# Designing a minibinder against a beetle BTB domain

The site posed a problem of mixed chemistry: a binder had to cover hydrophobic side chains while satisfying the charges and backbone polar groups of a neighbouring loop. It belonged to a BTB domain-containing protein from Cucujiformia, and the starting design was an 87-residue helical minibinder. All structures and binding effects here came from computation, not measurement.

Target sequence: MSGCDFPSVVELNIGGVLYTTSLKTLTSHPDSQLHAIFTGREPITQDAKGRYFLDRDGVLFRYVLDFLRDGTVVLPECFRERERLRREAEKYLLPGLVEAISSESRSRGPGSITVGVKNQIKN

Starting binder: SEEEEEAGAGGGYSEAYRKEFARVYDELMEKLYEILKNNPGLSRKELRRKAAKEFRRYFRENPGISKSIRANFLRNIDLLLFHAAAQ

A model of the two together, with the target as the first chain:
Amino acid sequence: MSGCDFPSVVELNIGGVLYTTSLKTLTSHPDSQLHAIFTGREPITQDAKGRYFLDRDGVLFRYVLDFLRDGTVVLPECFRERERLRREAEKYLLPGLVEAISSESRSRGPGSITVGVKNQIKN
Amino acid sequence: SEEEEEAGAGGGYSEAYRKEFARVYDELMEKLYEILKNNPGLSRKELRRKAAKEFRRYFRENPGISKSIRANFLRNIDLLLFHAAAQ
């Protein structure tokens, strides 16, 4: 059916931070708010230069894009914005990203050296 | 009725606006599917021209649709064509 080759690269302005990415990346999660926006099902604003504009935290959006591209996210060791990033993931309806942030949060607790011993005893 | 467009910040559109937007989206996407089906060898530029012509005709035949909805769809033809072609 589709023999037409449309350009798939778009310019984004997320809270003043500029990104260039593909429509394929932005629509990679069919149940996400980004899919609804970038398939045209939701209204979208453009800035004065014609970039697609979202009034969200643009600094944190890099991690949202990483997740859309790779299906995972790697946060810096001293990352202090986990709760804010979780909020962004919820706004975009990306439960996989919400889960990835939560799992990393639990694994960094202090004084966690007893895991191996407990497992061997309970058998 | 004309103040219902200011329901909130940025993307805060009234329920009536969102319902009208969704209806227009469904109707215009059907037109894009037909254009793609009936013109399988046309270039991107020619398909965009045909879509723009159909969209302008649609809005001319439906003058009660809000100006902001009309502007959104006329501005985003390439986005809509990309999605229609991916189906």

## The target's Thr39–Pro43 stretch and N-terminal loop

The first variant, F21H, replaced a phenylalanine in binder helix 2 that lay against target Arg41, Glu42 and Pro43. Introducing it sharply decreased predicted affinity, and the starting design remained the current lead. No reliable binding mode emerged, perhaps because a smaller, more polar ring could not hold the loop in this setting.

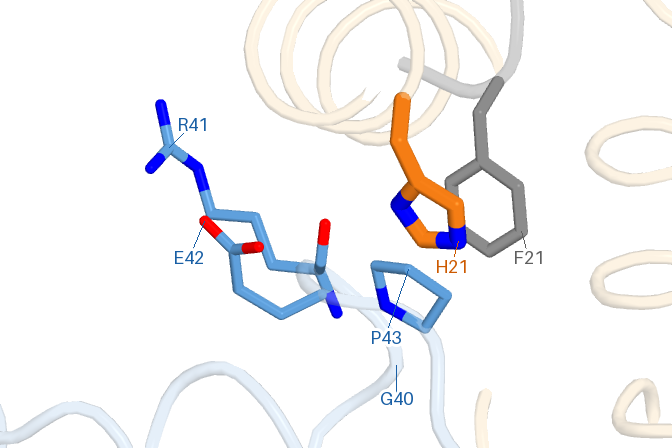
F21H, with the old side chain in gray, the new one in orange and target Gly40 through Pro43 in blue. Throughout, dashed lines are the polar contacts of just the one model drawn; the text follows the consensus of the predictions, so the two can differ.

R18E reversed a helix 2 charge that paired with target Glu42, while D78M changed a helix 4 residue without a steady partner. With both in place, the binder appeared to fall far below the current lead. The complex became uncertain. Repulsion between the glutamates was a plausible cause, though D78M may have contributed.

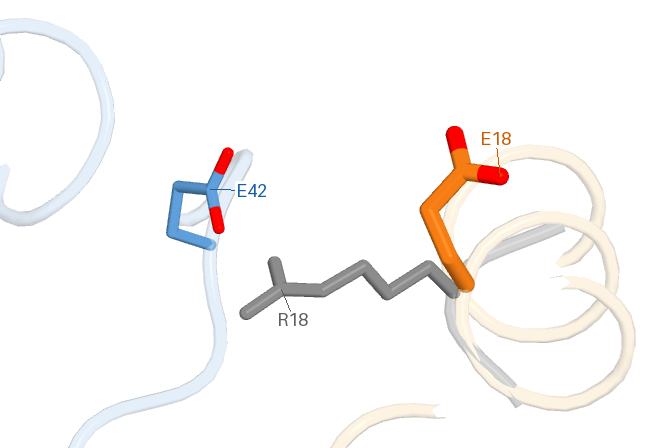
R18E beside target Glu42.

Y25K removed a helix 2 tyrosine that hydrogen-bonded to the target's Thr39 backbone and covered Gly40 and Arg41. If it was made, binding was likely to be much poorer. The binder could not be placed reliably, suggesting that flexible, positive lysine was a poor substitute for a ring beside an arginine.

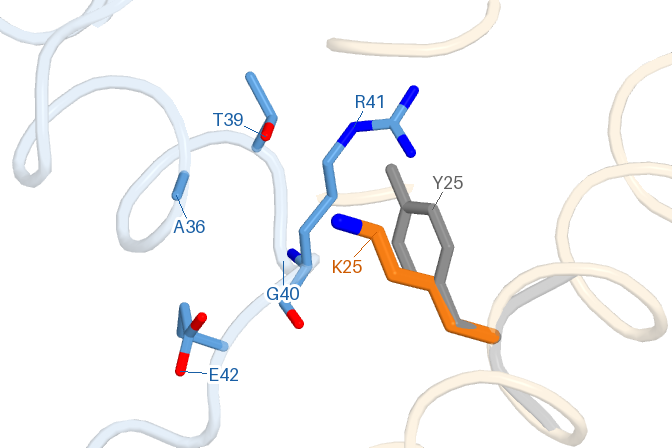
Y25K near target Thr39, Gly40 and Arg41.

R44L replaced the helix 3 arginine resting on target Phe6 and Pro7, and F73T removed a helix 4 ring that grazed target Gly40. Predicted binding after the pair was greatly reduced. No clear arrangement remained, and the loss of either large side chain could have been responsible.

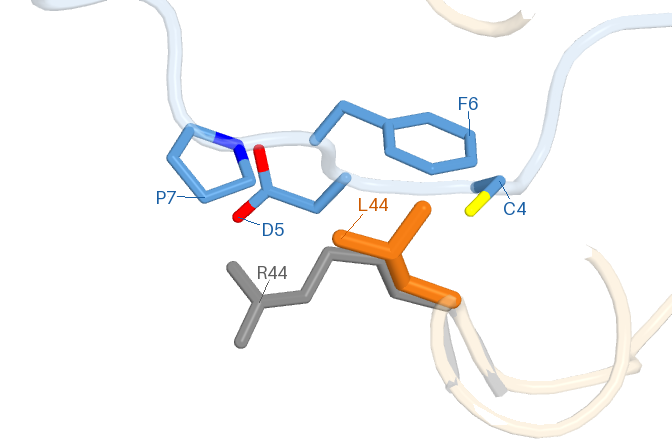
R44L with target Cys4 through Pro7.

Y13A trimmed the binder loop tyrosine that leaned on target Pro43. Introducing it decreased modelled affinity severely and left the docking unresolved. Aromatic rings often stack well on proline, and a methyl group probably offered too little surface.

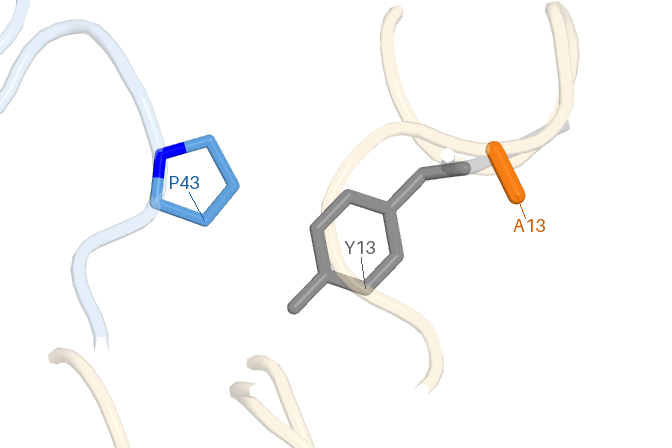
Y13A next to target Pro43.

## Binder helix 2 and its neighbours

E4Q altered a helix 1 residue with no lasting contact, and Y25H exchanged the ring lying across target Thr39, Gly40 and Arg41. With these mutations, the binder was predicted to outbind the current lead, and both were carried forward.

Binder His25 kept the backbone hydrogen bond and the packing, so a compact polar ring may have suited this spot, although its effect was not isolated. Elsewhere, binder Ala9, Ala22 and Arg44 gained contacts with target Tyr92, Arg41 and Cys4, respectively, while binder Arg75 lost its packing against target Gln46.

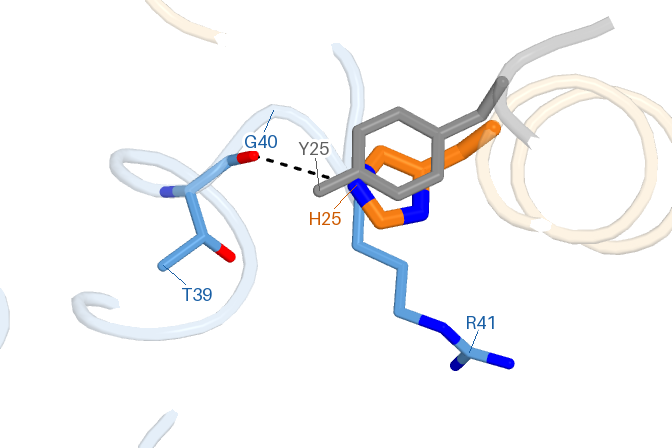
Y25H alongside target Thr39, Gly40 and Arg41.

F21M put a flexible chain in place of the ring over target Arg41, Glu42 and Pro43. If this swap was made, much poorer binding was expected. The model gave no dependable complex, which suggested that hydrophobicity alone could not replace a flat ring.

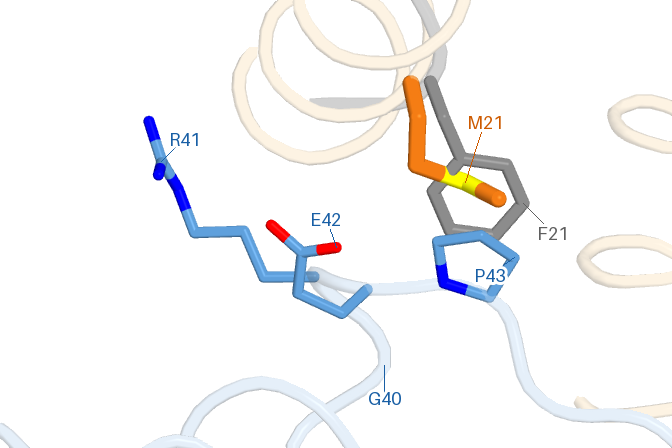
F21M facing target Arg41, Glu42 and Pro43.

E6D shortened a helix 1 glutamate that brushed target Lys91, and D26S removed helix 2's salt bridge to target Arg41. Computed binding afterward was greatly reduced. The binder docked differently, with its Ser26 against target Pro76 and its Asp6 lacking a steady partner. The lost charge pair may have helped set the original orientation.

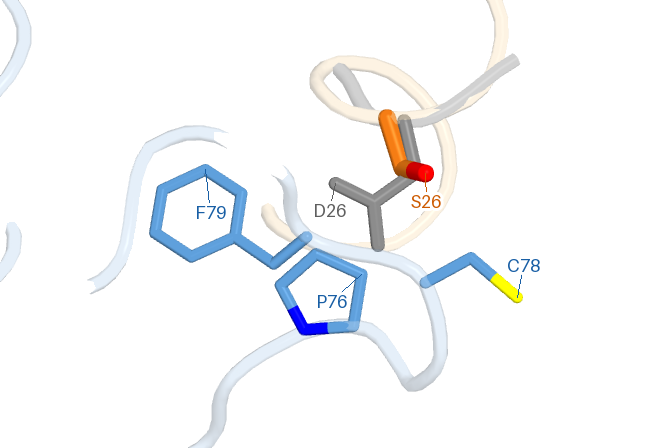
D26S with target Pro76, Cys78 and Phe79.

Y13R and F21N replaced two binder rings touching target Pro43, while D26E lengthened the acid paired with target Arg41. Introducing all three decreased predicted affinity steeply. No convincing placement survived. Lost aromatic packing was a reasonable explanation, but the longer acid could also have fitted poorly.

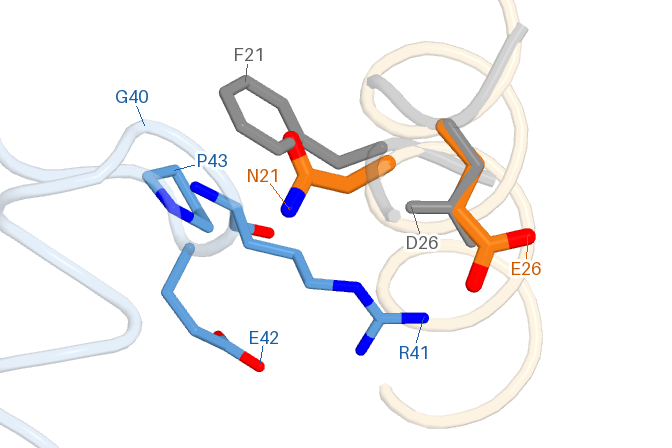
F21N and D26E near target Gly40 through Pro43.

## The binder's loop and helical faces

Y13F removed only the hydroxyl from the binder loop ring on target Pro43. With it in place, the binder appeared in the model to outbind the current lead, and the mutation was kept. Binder Phe13 touched target Ile44 as well as Pro43, and these nonpolar neighbours probably favored a purely hydrophobic ring.

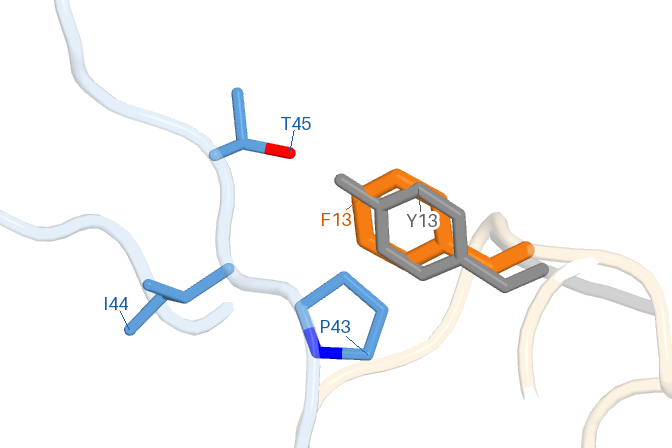
Y13F beside target Pro43, Ile44 and Thr45.

L79I moved the branch point of a helix 4 side chain that met target Leu23. If it was made, binding was likely to be far poorer. Yet binder Ile79 retained that contact and added target Thr39 and Tyr52. Binder Arg44 also reached target Phe6, and binder Arg75 and Asn76 hydrogen-bonded to target Gln46 and Tyr52, respectively. These contacts did not explain the loss, though isoleucine's lower helix preference might have mattered.

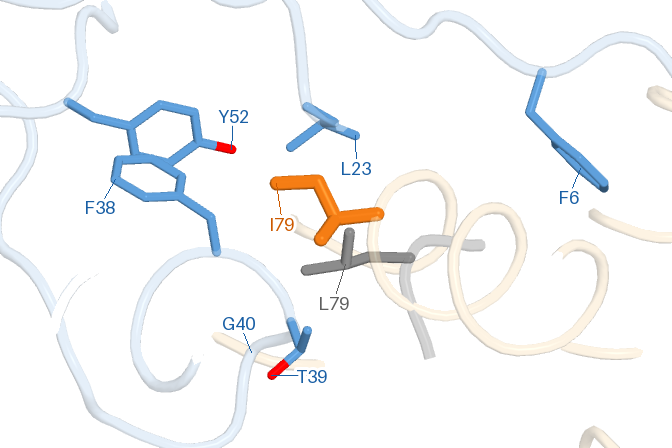
L79I among target Leu23, Phe38, Thr39 and Tyr52.

The next variant combined E6I in helix 1 with R75V and D78H in helix 4. Binder Arg75 had skimmed target Gln46, and the other two positions had no steady contacts. Predicted binding after these mutations was heavily reduced, with no well-defined complex. Direct contacts explained little, but altered charge or helix stability could have played a part.

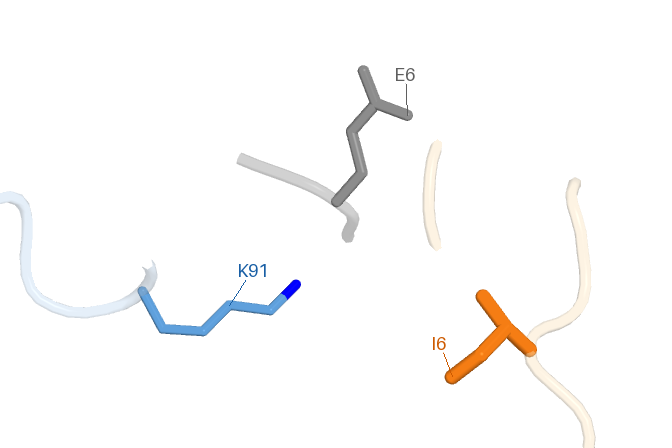
E6I near target Lys91.

A7R in helix 1 and L47F in helix 3, both at positions then lacking steady contacts, accompanied F21H at the ring over target Arg41, Glu42 and Pro43. Introducing the trio increased predicted affinity, and this variant became the current lead.

The binder shifted, and its His21 hydrogen-bonded to the target's Arg41 backbone while staying against Pro43. Binder Arg44 and Leu79 gained packing with target Phe6 and Gly40, respectively, and binder Asn76 formed a hydrogen bond to target Gln46. Binder His83 lost its bond to the target's Phe38 backbone. Because F21H alone had fared badly in the starting design, the accompanying or earlier mutations presumably allowed a geometry that could use a polar ring.

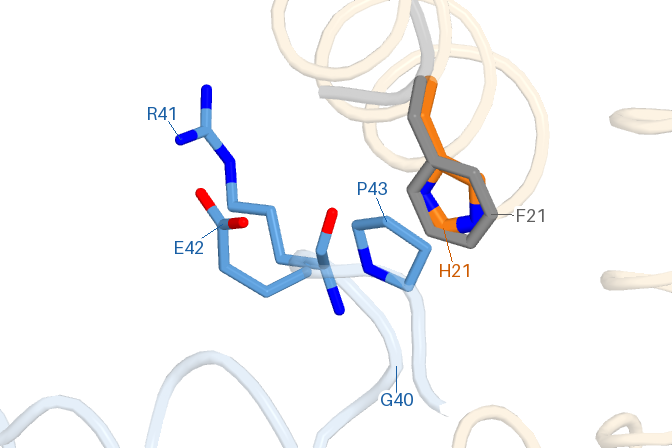
F21H with target Gly40, Arg41, Glu42 and Pro43.

## The target's charged loop and Leu23 patch

R18E reversed the binder arginine that paired with target Glu42 and touched Pro43, while H25T removed the ring spanning target Thr39 to Arg41. With both in place, the binder was predicted to underperform the current lead by a wide margin. Its position became uncertain, consistent with charge repulsion, lost ring packing or both.

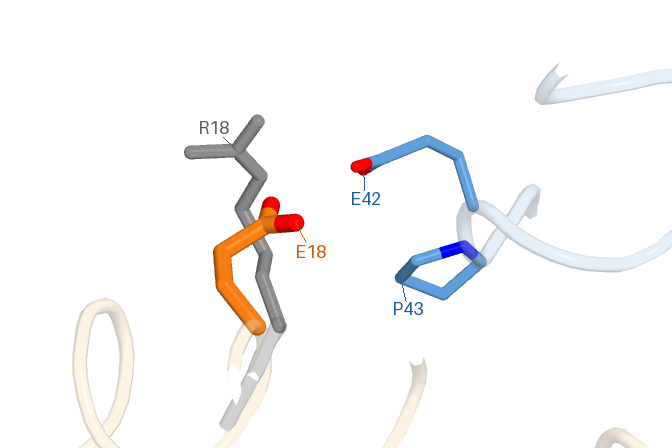
R18E opposite target Glu42 and Pro43.

E3Q changed a helix 1 residue without a regular partner, and F82Y added a hydroxyl to the helix 4 ring on target Ser8, Leu23 and Lys24. If both were made, binding was expected to be comparable, and neither was kept. Binder Tyr82 held target Ser8 and Leu23 but not Lys24, suggesting that the hydroxyl was tolerated without benefit.

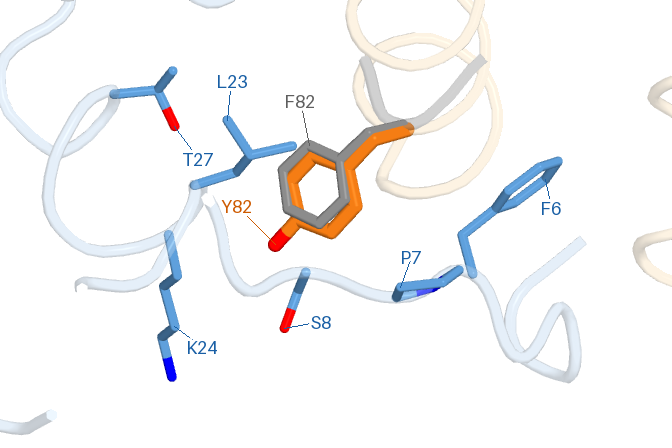
F82Y near target Ser8, Leu23 and Lys24.

F13Y restored the hydroxyl on the ring against target Pro43, Ile44 and Thr45. Alongside it, D26S removed the salt bridge to target Arg41, and H83R replaced a helix 4 histidine on target Thr39. Modelled binding after this combination was greatly reduced, with no trustworthy docking. The first two mutations were plausible causes, since one undid an earlier gain and the other had appeared in a poor variant.

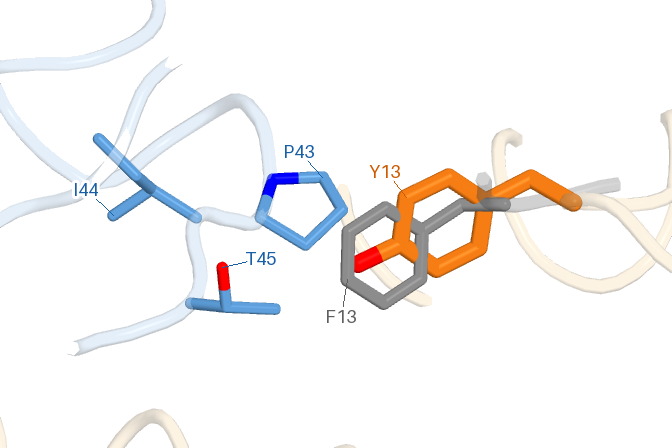
F13Y alongside target Pro43, Ile44 and Thr45.

R44F changed the binder residue on target Phe6, L79N the one contacting target Leu23, Phe38, Gly40 and Tyr52, and A85V the one on target Cys4. Introducing them sharply decreased predicted affinity.

The binder shifted, its Asn79 moving to target Asp5 and Phe6 while its Phe44 and Val85 found no steady partners. Binder His25 lost its hold on target Thr39 and Gly40, and binder Asn76 its hydrogen bond to target Gln46. A polar amide probably suited the hydrophobic patch poorly, though it was not tested alone.

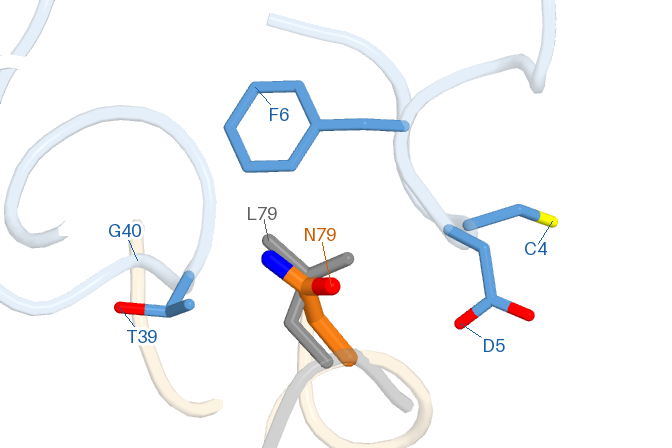
L79N with target Asp5, Phe6, Thr39 and Gly40.

## The whole interface

The best design carried E4Q, A7R, Y13F, F21H, Y25H and L47F. It was predicted to bind far better than the start, with a confidently modelled interface.

Final binder: SEEQEERGAGGGFSEAYRKEHARVHDELMEKLYEILKNNPGLSRKEFRRKAAKEFRRYFRENPGISKSIRANFLRNIDLLLFHAAAQ

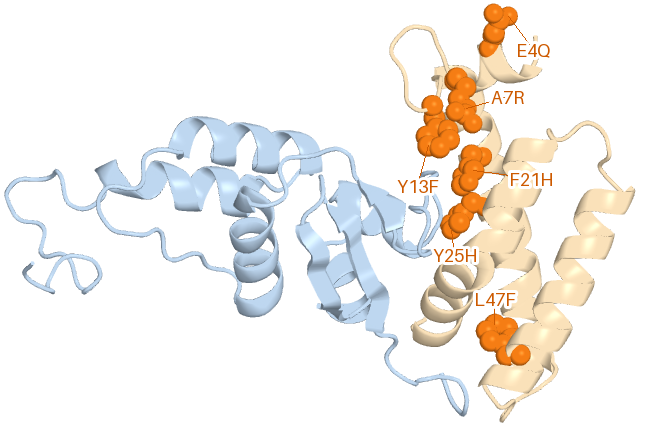
The final complex, with the target in pale blue, the binder in pale orange and side chains that differ from the start as orange spheres.

The predictions favored rings along the target's Thr39–Thr45 stretch: phenylalanine at binder position 13, and histidines at 21 and 25 that both packed and hydrogen-bonded to the target backbone. Histidine at 21 was favored only in combination with other mutations. Binder Arg18 and Asp26 supplied the opposite charges for target Glu42 and Arg41. Around target Leu23, the preference was for leucine at binder position 79, with either phenylalanine or tyrosine at 82. Binder Arg44 on target Phe6 and binder Asn76 on target Gln46 added further contacts.

The same predictions argued against non-aromatic residues at binder positions 13, 21 and 25, and against even isoleucine at 79. Less directly, since the evidence came from combined mutations, they discouraged disturbing either salt bridge, replacing binder Arg44 or making position 79 polar.